# A nanobody against the helices and loops of a DUF2505 protein

The site on this target, a DUF2505 domain-containing protein from Pseudonocardia, posed a problem of fit. It was built largely from prolines, glycines and aliphatic residues, with a few positive charges among them. A binder had to cover uneven, greasy loops and helices while leaving their exposed backbone groups with water or a hydrogen-bonding partner.

Target sequence: MARQIYHRSTSTFPADKVYSVLIDQDQLKARLHELGGPGAALLHYSVDGDGVRYRLQHGIDTGKLPSPVQGLAPTGLRIERTESLRPDGPGRYTGTVDVEIVGAPASMTGLLRLTDIAEGSEFVIDGTVTVKVPLIGGKMEGVVAASVQELLDAETEFTHEWLARTSP

Starting nanobody: QVKLQESGGGLVQPGESLTLSCAVSVRGFSKYALGWYRQAPGKQREMVASISNSDDIYYLDSVKGRFTVSRDNTKNTVKLQMNSLKPEDTAIYYCNAILDDGDDITFYWGQGTQVTVSS

Predicted structure:
């Protein structure tokens, strides 16, 4: 049974400004350095139509994983995350996220939406986590989804700090 | 209390076969999910194959069709038949047992057995 992820954040900056920061390679590399863990790297970055597509590598030491998942990753995890974003009308950007855990039958897929709102902009991630481990996959989907929420919270905070620092 | 002992590793040429076996010292073996993981130097440990307490089976895509996992609940063993071995299959292979008792998920690991496929 797949587990849903929904994450909404808001900014006082308009969607065009938030987009420019989200796709900024310097921002992506700095975010990976701070939040990406061991072996974090920007693996690929390219133009995808009128937007961008990029692939990130994250690493997580075992001791930083939630207790129920540590047993599956005694030497840690490596995660490849592919995102795309592109313009989709005035003040609107859409895209996708796909996450694969290297060597494990666990993945996430989702849709991204960044839009203008009255007081700035909102960014929404709406997706699902699937863990295909016999016996315990459903319980682990819940644990993984909670960890994804925590990471998305941290990434949002990083982006907001970046916006504040680079937008006088 | 729960002990897992792997055997059957070794040095082989590309295209050859090996059978890994894991003896699991536990009561209620039929309630456990069993699996094989591998770890090459400098890489993350990855699940290669698993077999549930209901005989549901998973394989890593790169070994599908070449490797076969099986369990024997009367001998408390899980085996991995590895055919058509390639140099990229070189790793330490670990036996794993999982028990979910409703409240806790418990993982047990063996010490590992080396499989080396010469290039």
């Amino acid at each position: 049974m797949a587990r849903q992820i929904y994450h909404r954040s808001t900014s006082t900056f308009p969607a065009d400004k938030v987009y420019s920061v989200l796709i900024d390679q310097d921002q992506l590399k700095a975010r990976l350095h701070e939040l990406g863990g061991p072996g974090a790297a920007l693996l690929h970055y390219s133009v995808d139509g009128d937007g961008v597509r990029y692939r990130l590598q994250h690493g997580i030491d075992t001791g930083k994983l939630p207790s129920p998942v540590q047993g599956l990753a005694p030497t840690g995890l490596r995660i490849e995350r592919t995102e795309s974003l592109r313009p989709d009308g005035p003040g609107r950007y859409t895209g996708t996220v796909d996450v694969e855990i290297v060597g494990a039958p666990a993945s996430m897929t989702g849709l991204l939406r960044l839009t203008d709102i009255a007081e700035g902009s909102e960014f929404v991630i709406d997706g699902t986590v699937t863990v295909k481990v016999p016996l315990i996959g459903g319980k682990m989907e819940g644990v993984v989804a909670a960890s994804v929420q925590e990471l998305l919270d941290a990434e949002t905070e990083f982006t907001h700090e970046w916006l504040a620092r680079t937008s006088p | 209390q729960v002990k897992l002992q792997e055997s059957g590793g070794g040095l082989v040429q590309p295209g050859e076969s090996l059978t890994l076996s894991c003896a699991v010292s536990v009561r209620g073996f039929s309630k456990y999910a069993l699996g094989w993981y591998r770890q090459a130097p400098g890489k993350q440990r990855e699940m290669v194959a698993s077999i549930s307490n209901s005989d549901d089976i998973y394989y890593l895509d790169s070994v599908k069709g070449r490797f076969t996992v099986s369990r024997d609940n009367t001998k408390n063993t899980v085996k991995l038949q590895m055919n058509s071995l390639k140099p990229e299959d070189t790793a330490i292979y670990y036996c794993n047992a999982i028990l979910d008792d409703g409240d806790d998920i418990t993982f047990y690991w063996g010490q590992g057995t080396q499989v080396t496929v010469s290039s």

Residues are numbered sequentially along each chain, not by an antibody scheme. All structures and binding effects described here were computed, and none was checked by experiment. Each mutant was compared with its parent, the best design up to that point.

In the starting model, the nanobody's framework lay along the target's Pro74 and Gly103 loops. CDR1 and CDR2 met target Pro134 and Leu135, while CDR3 reached target Gly71, Leu72, Ile136 and Lys139.

## The CDRs around target Pro134 to Lys139

Y58F/D100V/I105L was predicted to impair binding. In the parent, binder Tyr58 rested on target Pro105, binder Asp100 formed a salt bridge with target Lys139, and binder Ile105 packed against target Ile136 and Lys139. Valine could not supply that salt bridge, but the mutant had no reliable pose, and the three mutations could not be judged separately.

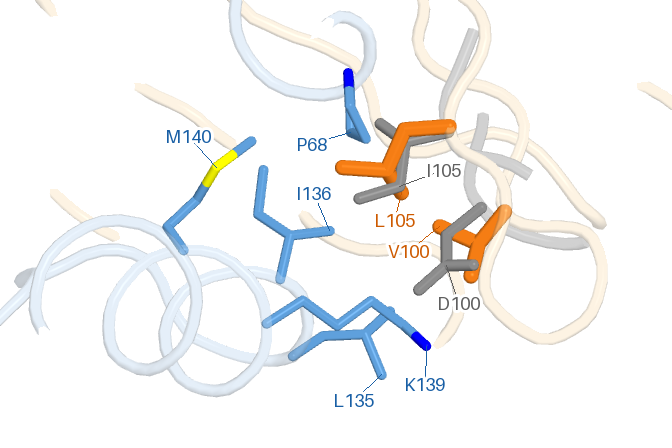
D100V and I105L beside target Leu135, Ile136 and Lys139, with old side chains gray, new ones orange and target residues blue. These views use one predicted model apiece and draw its polar contacts as dashes; a bond that most other predictions lack is treated as absent in the text.

D103N was predicted to be neutral and was not kept. Binder Asp103 had no persistent contact with the target, so its charge may have mattered little in this parent, although the mutant's placement was uncertain.

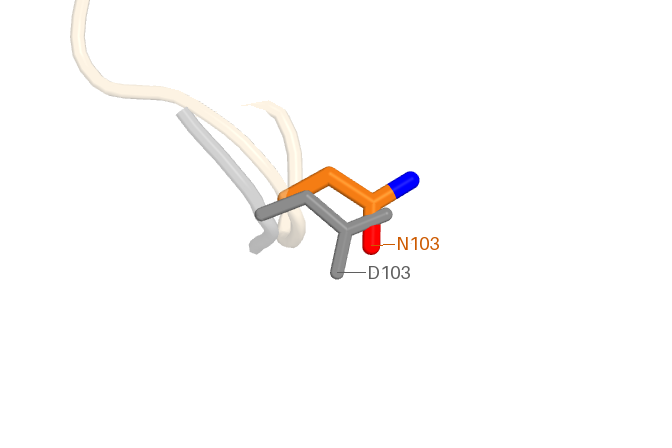
D103N, with no target residue near enough to be drawn.

A33L/S52E/D100E was inferior by the score. Binder Ala33 and Asp100 had both touched target Leu135, and binder Ser52 had touched target Pro134. Larger side chains might have crowded this loop, or Glu52 might have brought charge against a nonpolar surface. Without a dependable pose, neither idea could be checked.

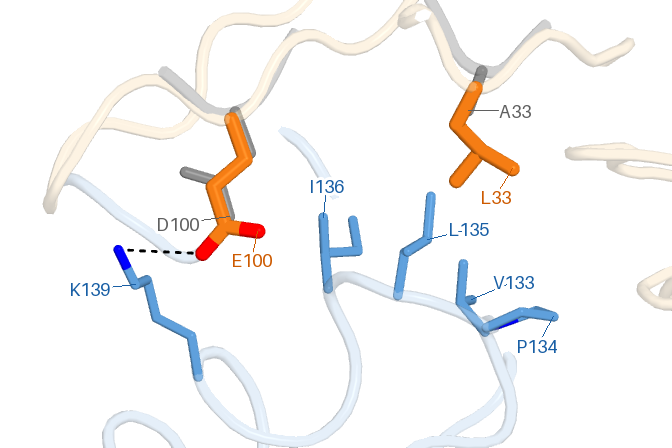
A33L and D100E near target Pro134, Leu135, Ile136 and Lys139.

## The target helix at Gly71 and Leu72

F107V was predicted to strengthen binding and became the parent. Binder Phe107 had packed on target Gly71, Leu72 and Ile136, whereas valine touched only Gly71 and Leu72. Binder Ile98 and Trp109 now also reached target Leu72, and binder Gln44 met target Arg78. The smaller hydrophobic side chain plausibly let its neighbours settle closer to the helix.

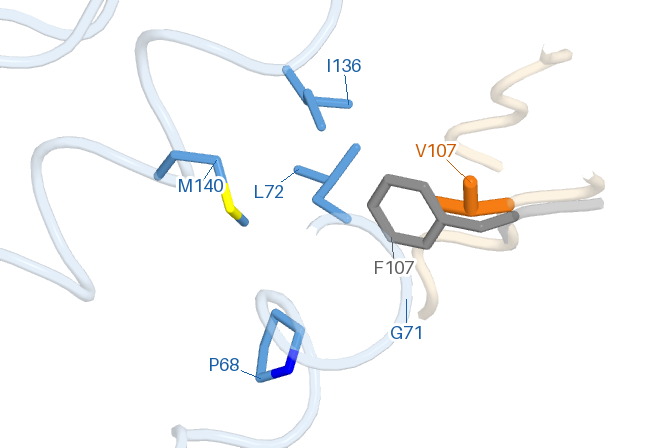
F107V among target Pro68, Gly71, Leu72 and Ile136.

V107S was predicted to weaken binding. It replaced the valine covering target Gly71 and Leu72 with a small polar residue, and no convincing pose emerged. The likely reading was that this position benefited from being compact only while it stayed nonpolar.

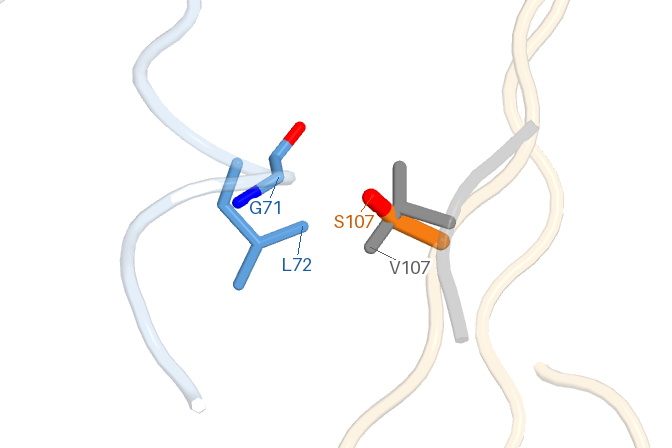
V107S next to target Gly71 and Leu72.

## CDR2 and the target's proline-bearing loops

Y58N was predicted to be deleterious. The binder's tyrosine had lain against target Pro105, a common pairing of an aromatic face with a proline ring. Asparagine offered no comparable surface, which may explain the loss, though the mutant could not be placed with confidence.

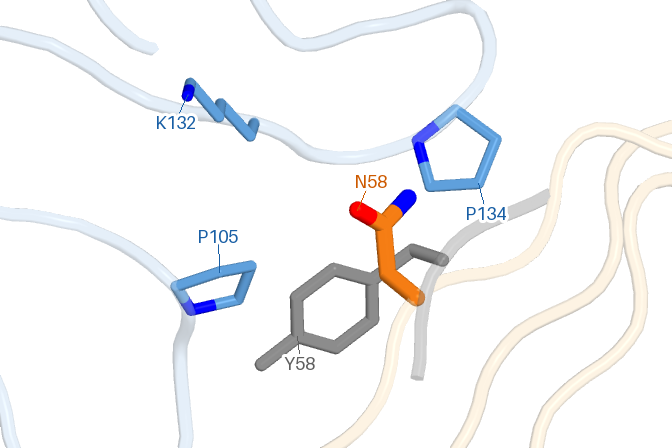
Y58N near target Pro105, Lys132 and Pro134.

S50L was predicted to stabilize the complex and was carried forward alongside F107V. Binder Ser50 had touched target Pro134, while leucine reached target Val133. Binder Tyr58 gained contact with target Lys132, although binder Ile98 lost target Ile136 and binder Ile105 lost target Lys139. The new aliphatic packing apparently outweighed those losses.

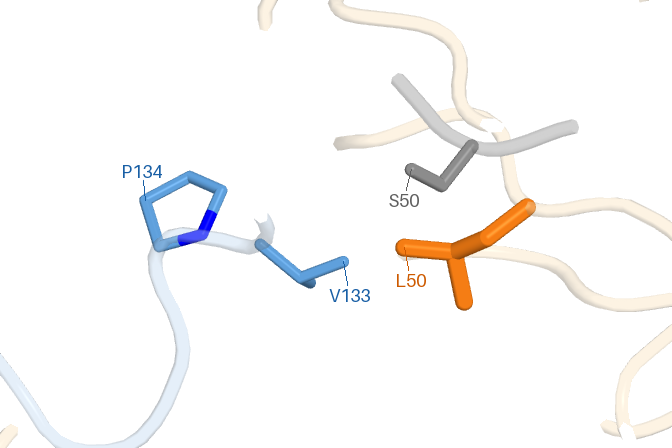
S50L beside target Val133 and Pro134.

## CDR2 and CDR3 around target Leu135 and Ile136

L50Y/D100E/G102N was predicted to destabilize the complex. Binder Tyr50 still packed on target Val133. Binder Glu100 kept contact with target Ile136 but lacked the aspartate's hydrogen bond to that residue's backbone. Binder Asn102 only grazed target Lys139, and binder Ile98 regained target Ile136. These modest shifts singled out no cause.

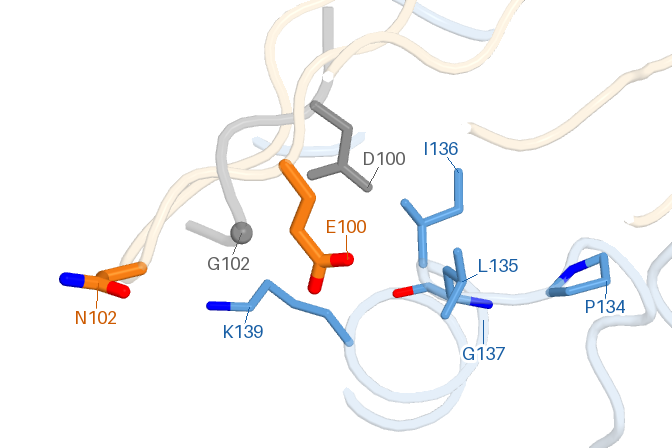
D100E and G102N near target Leu135, Ile136 and Lys139.

D100E alone was predicted to leave binding about unchanged, and the parent stayed. The hydrogen bond to target Ile136 again disappeared, while binder Gln44 gained one to the backbone of target Gly76. Since the longer acid was tolerated, the preceding loss more probably came from L50Y, G102N or the combination.

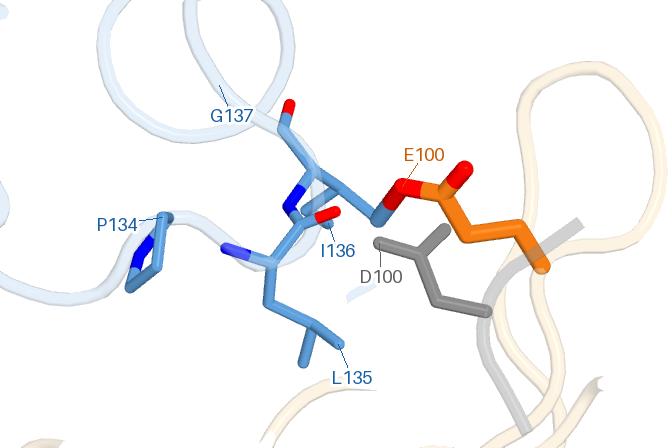
D100E beside target Leu135, Ile136 and Gly137.

V107S, tried again on the Leu50 parent, was predicted to impair binding severely. Once more the model gave no trustworthy pose. Leucine at binder position 50 evidently could not make up for removing the valine from target Gly71 and Leu72.

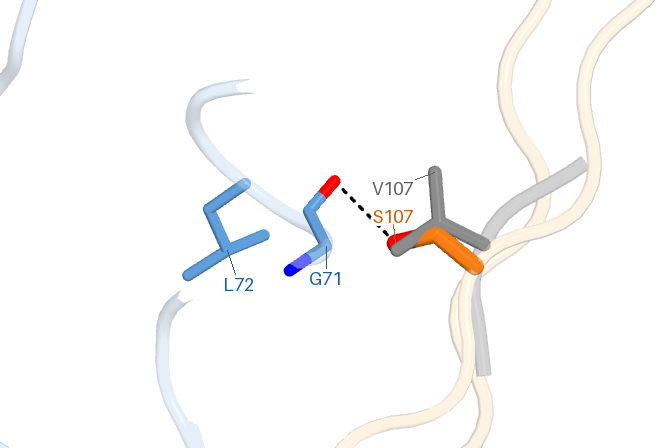
V107S against target Gly71 and Leu72.

D56I/D100I/D103L was inferior to the parent by the score. Binder Ile56 packed on target Pro134, and binder Ile100 on target Leu135 and Ile136. However, the backbone hydrogen bond from binder Asp100 was gone, as was the salt bridge that binder Asp103 made with target Lys139 in this parent. Binder Leu103 merely brushed target Pro68. Taken together, the added hydrophobic contacts seemed not to repay the polar ones surrendered.

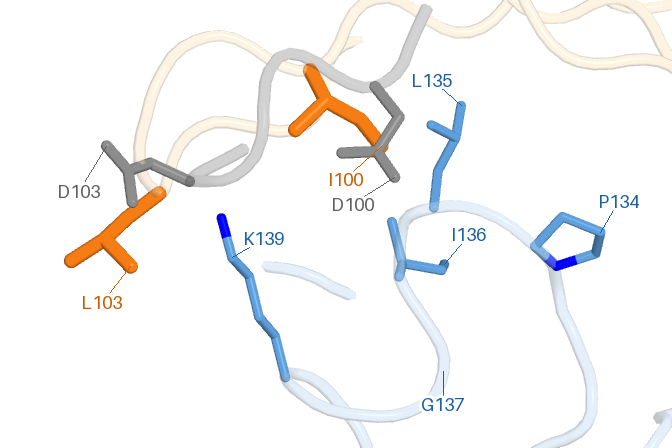
D100I and D103L near target Leu135, Ile136 and Lys139.

L50S/S52F/I105F was predicted to improve binding greatly and became the parent. The restored binder Ser50 returned from target Val133 to Pro134. Binder Phe52 packed on target Leu135, where serine had made no lasting contact in the parent. Binder Phe105 spanned target Pro68, Ile136, Lys139 and Met140, of which isoleucine had reached only Ile136.

Nearby, binder Asp56 gained a hydrogen bond to the backbone of target Leu135, and binder Ile98 recovered target Ile136. Binder Asp100 moved from target Ile136 to Lys139, and binder Tyr58 left target Lys132. The two rings plausibly covered nonpolar surface that smaller residues had missed, but the gain belonged to the three mutations together.

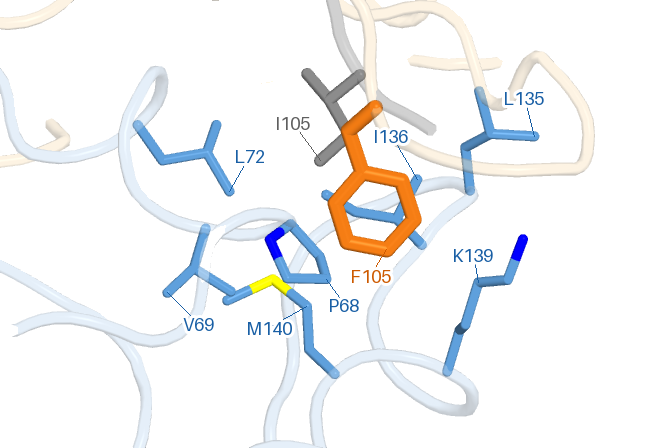
I105F among target Pro68, Leu72, Ile136, Lys139 and Met140.

## The acidic stretch of CDR3

I57T/D101E/D104N was predicted to weaken binding sharply. Binder Ile57 had only skimmed target Pro134, binder Asp104 had skimmed target Ser67 and Pro68, and binder Asp101 had no stable contact. The mutant lacked a reliable pose, and such marginal contacts did not explain so large a loss.

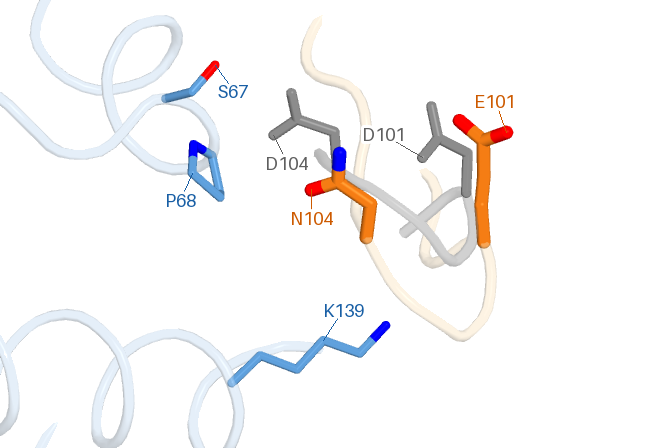
D101E and D104N near target Ser67, Pro68 and Lys139.

D104N by itself was predicted to be neutral and was not retained. Asparagine made the same glancing contact with target Ser67 and Pro68 as aspartate. That charge appeared dispensable, which shifted suspicion to I57T, D101E or the combination.

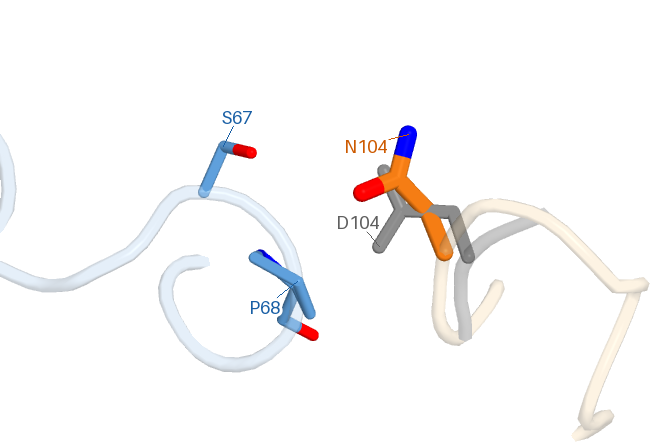
D104N beside target Ser67 and Pro68.

## Binder positions 51 and 52 and their surroundings

I51P was predicted to be strongly deleterious. Binder Ile51 had scarcely touched target Pro134, and proline made no consistent contact. Yet binder Asp56 lost its hydrogen bond to target Leu135, binder Tyr58 lost target Pro134, and binder Gln44 left target Arg78. New hydrogen bonds from binder Gln44 and Arg45 to target Thr75 did not compensate. Proline lacks a backbone NH and restricts the chain, so it may have distorted the strand supporting CDR2.

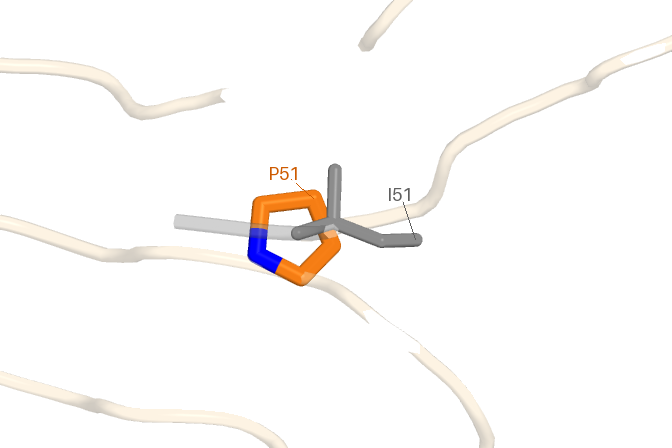
I51P, with no target residue within drawing range.

F52I/I98D/D104Q was far inferior by the score and yielded no credible pose. It removed the binder's ring from target Leu135 and put a charge where binder Ile98 had packed on target Leu72 and Ile136. Burying an acid there was probably costly, but no mutant separated that from the changes at binder positions 52 and 104.

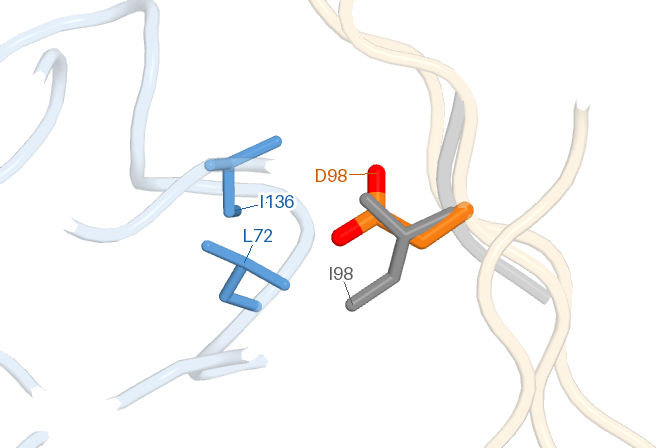
I98D near target Leu72 and Ile136, with the mutant laid onto the parent's pose.

F52G was predicted to destabilize the complex markedly. Glycine gave up the packing on target Leu135 and hardly reached target Pro134, and binder Asp56 lost its hydrogen bond to the Leu135 backbone. This single mutation suggested that Phe52 both covered the leucine and helped position CDR2, though glycine's flexibility may have added to the loss.

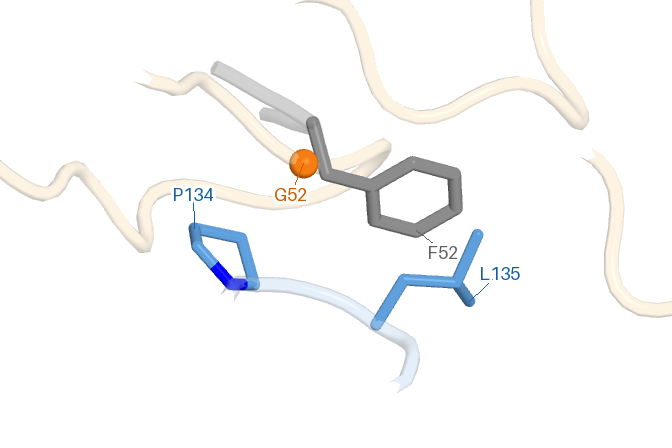
F52G beside target Pro134 and Leu135.

## The interface as a whole

The best design was S52F/I105F/F107V, which was predicted to bind far better than the starting nanobody and had a confidently modelled interface.

Final sequence: QVKLQESGGGLVQPGESLTLSCAVSVRGFSKYALGWYRQAPGKQREMVASIFNSDDIYYLDSVKGRFTVSRDNTKNTVKLQMNSLKPEDTAIYYCNAILDDGDDFTVYWGQGTQVTVSS

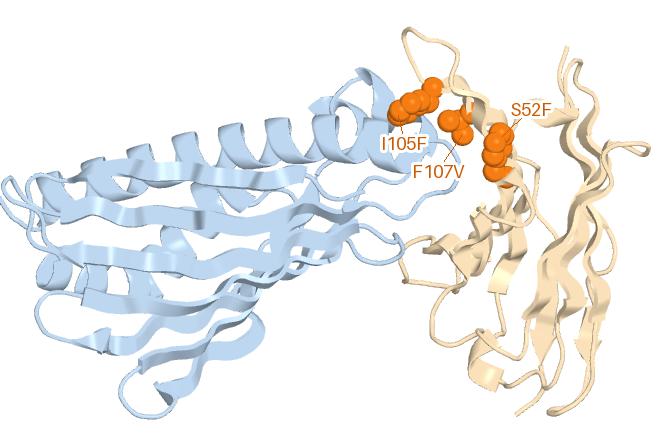
The final complex, with the target pale blue, the binder pale orange and side chains that differ from the start as orange spheres.

The predictions favored hydrophobic side chains sized to each patch. On the binder, that meant a compact valine at 107 over target Gly71 and Leu72, and phenylalanine at 52 on target Leu135. They also favored phenylalanine at 105 across target Pro68, Ile136, Lys139 and Met140, although that mutation was never tested alone. Binder Tyr58 suited the target's prolines, and binder Ile98 bridged target Leu72 and Ile136. At binder position 50, leucine helped in one parent, while serine accompanied the two new rings.

The favored model kept polar partners around this core: binder Asp56 for the backbone of target Leu135, and binder Asp100 for the charge of target Lys139. Framework residues Met47 and Trp109, never mutated, hydrogen-bonded to the backbone of target Gly103 and Gly71, respectively.

The predictions argued against serine at binder position 107, asparagine at 58, glycine at 52 and proline at 51. With less certainty, because the mutations came in groups, they also disfavored a charge at binder position 98 and the wholesale replacement of the binder's aspartates with hydrophobic residues.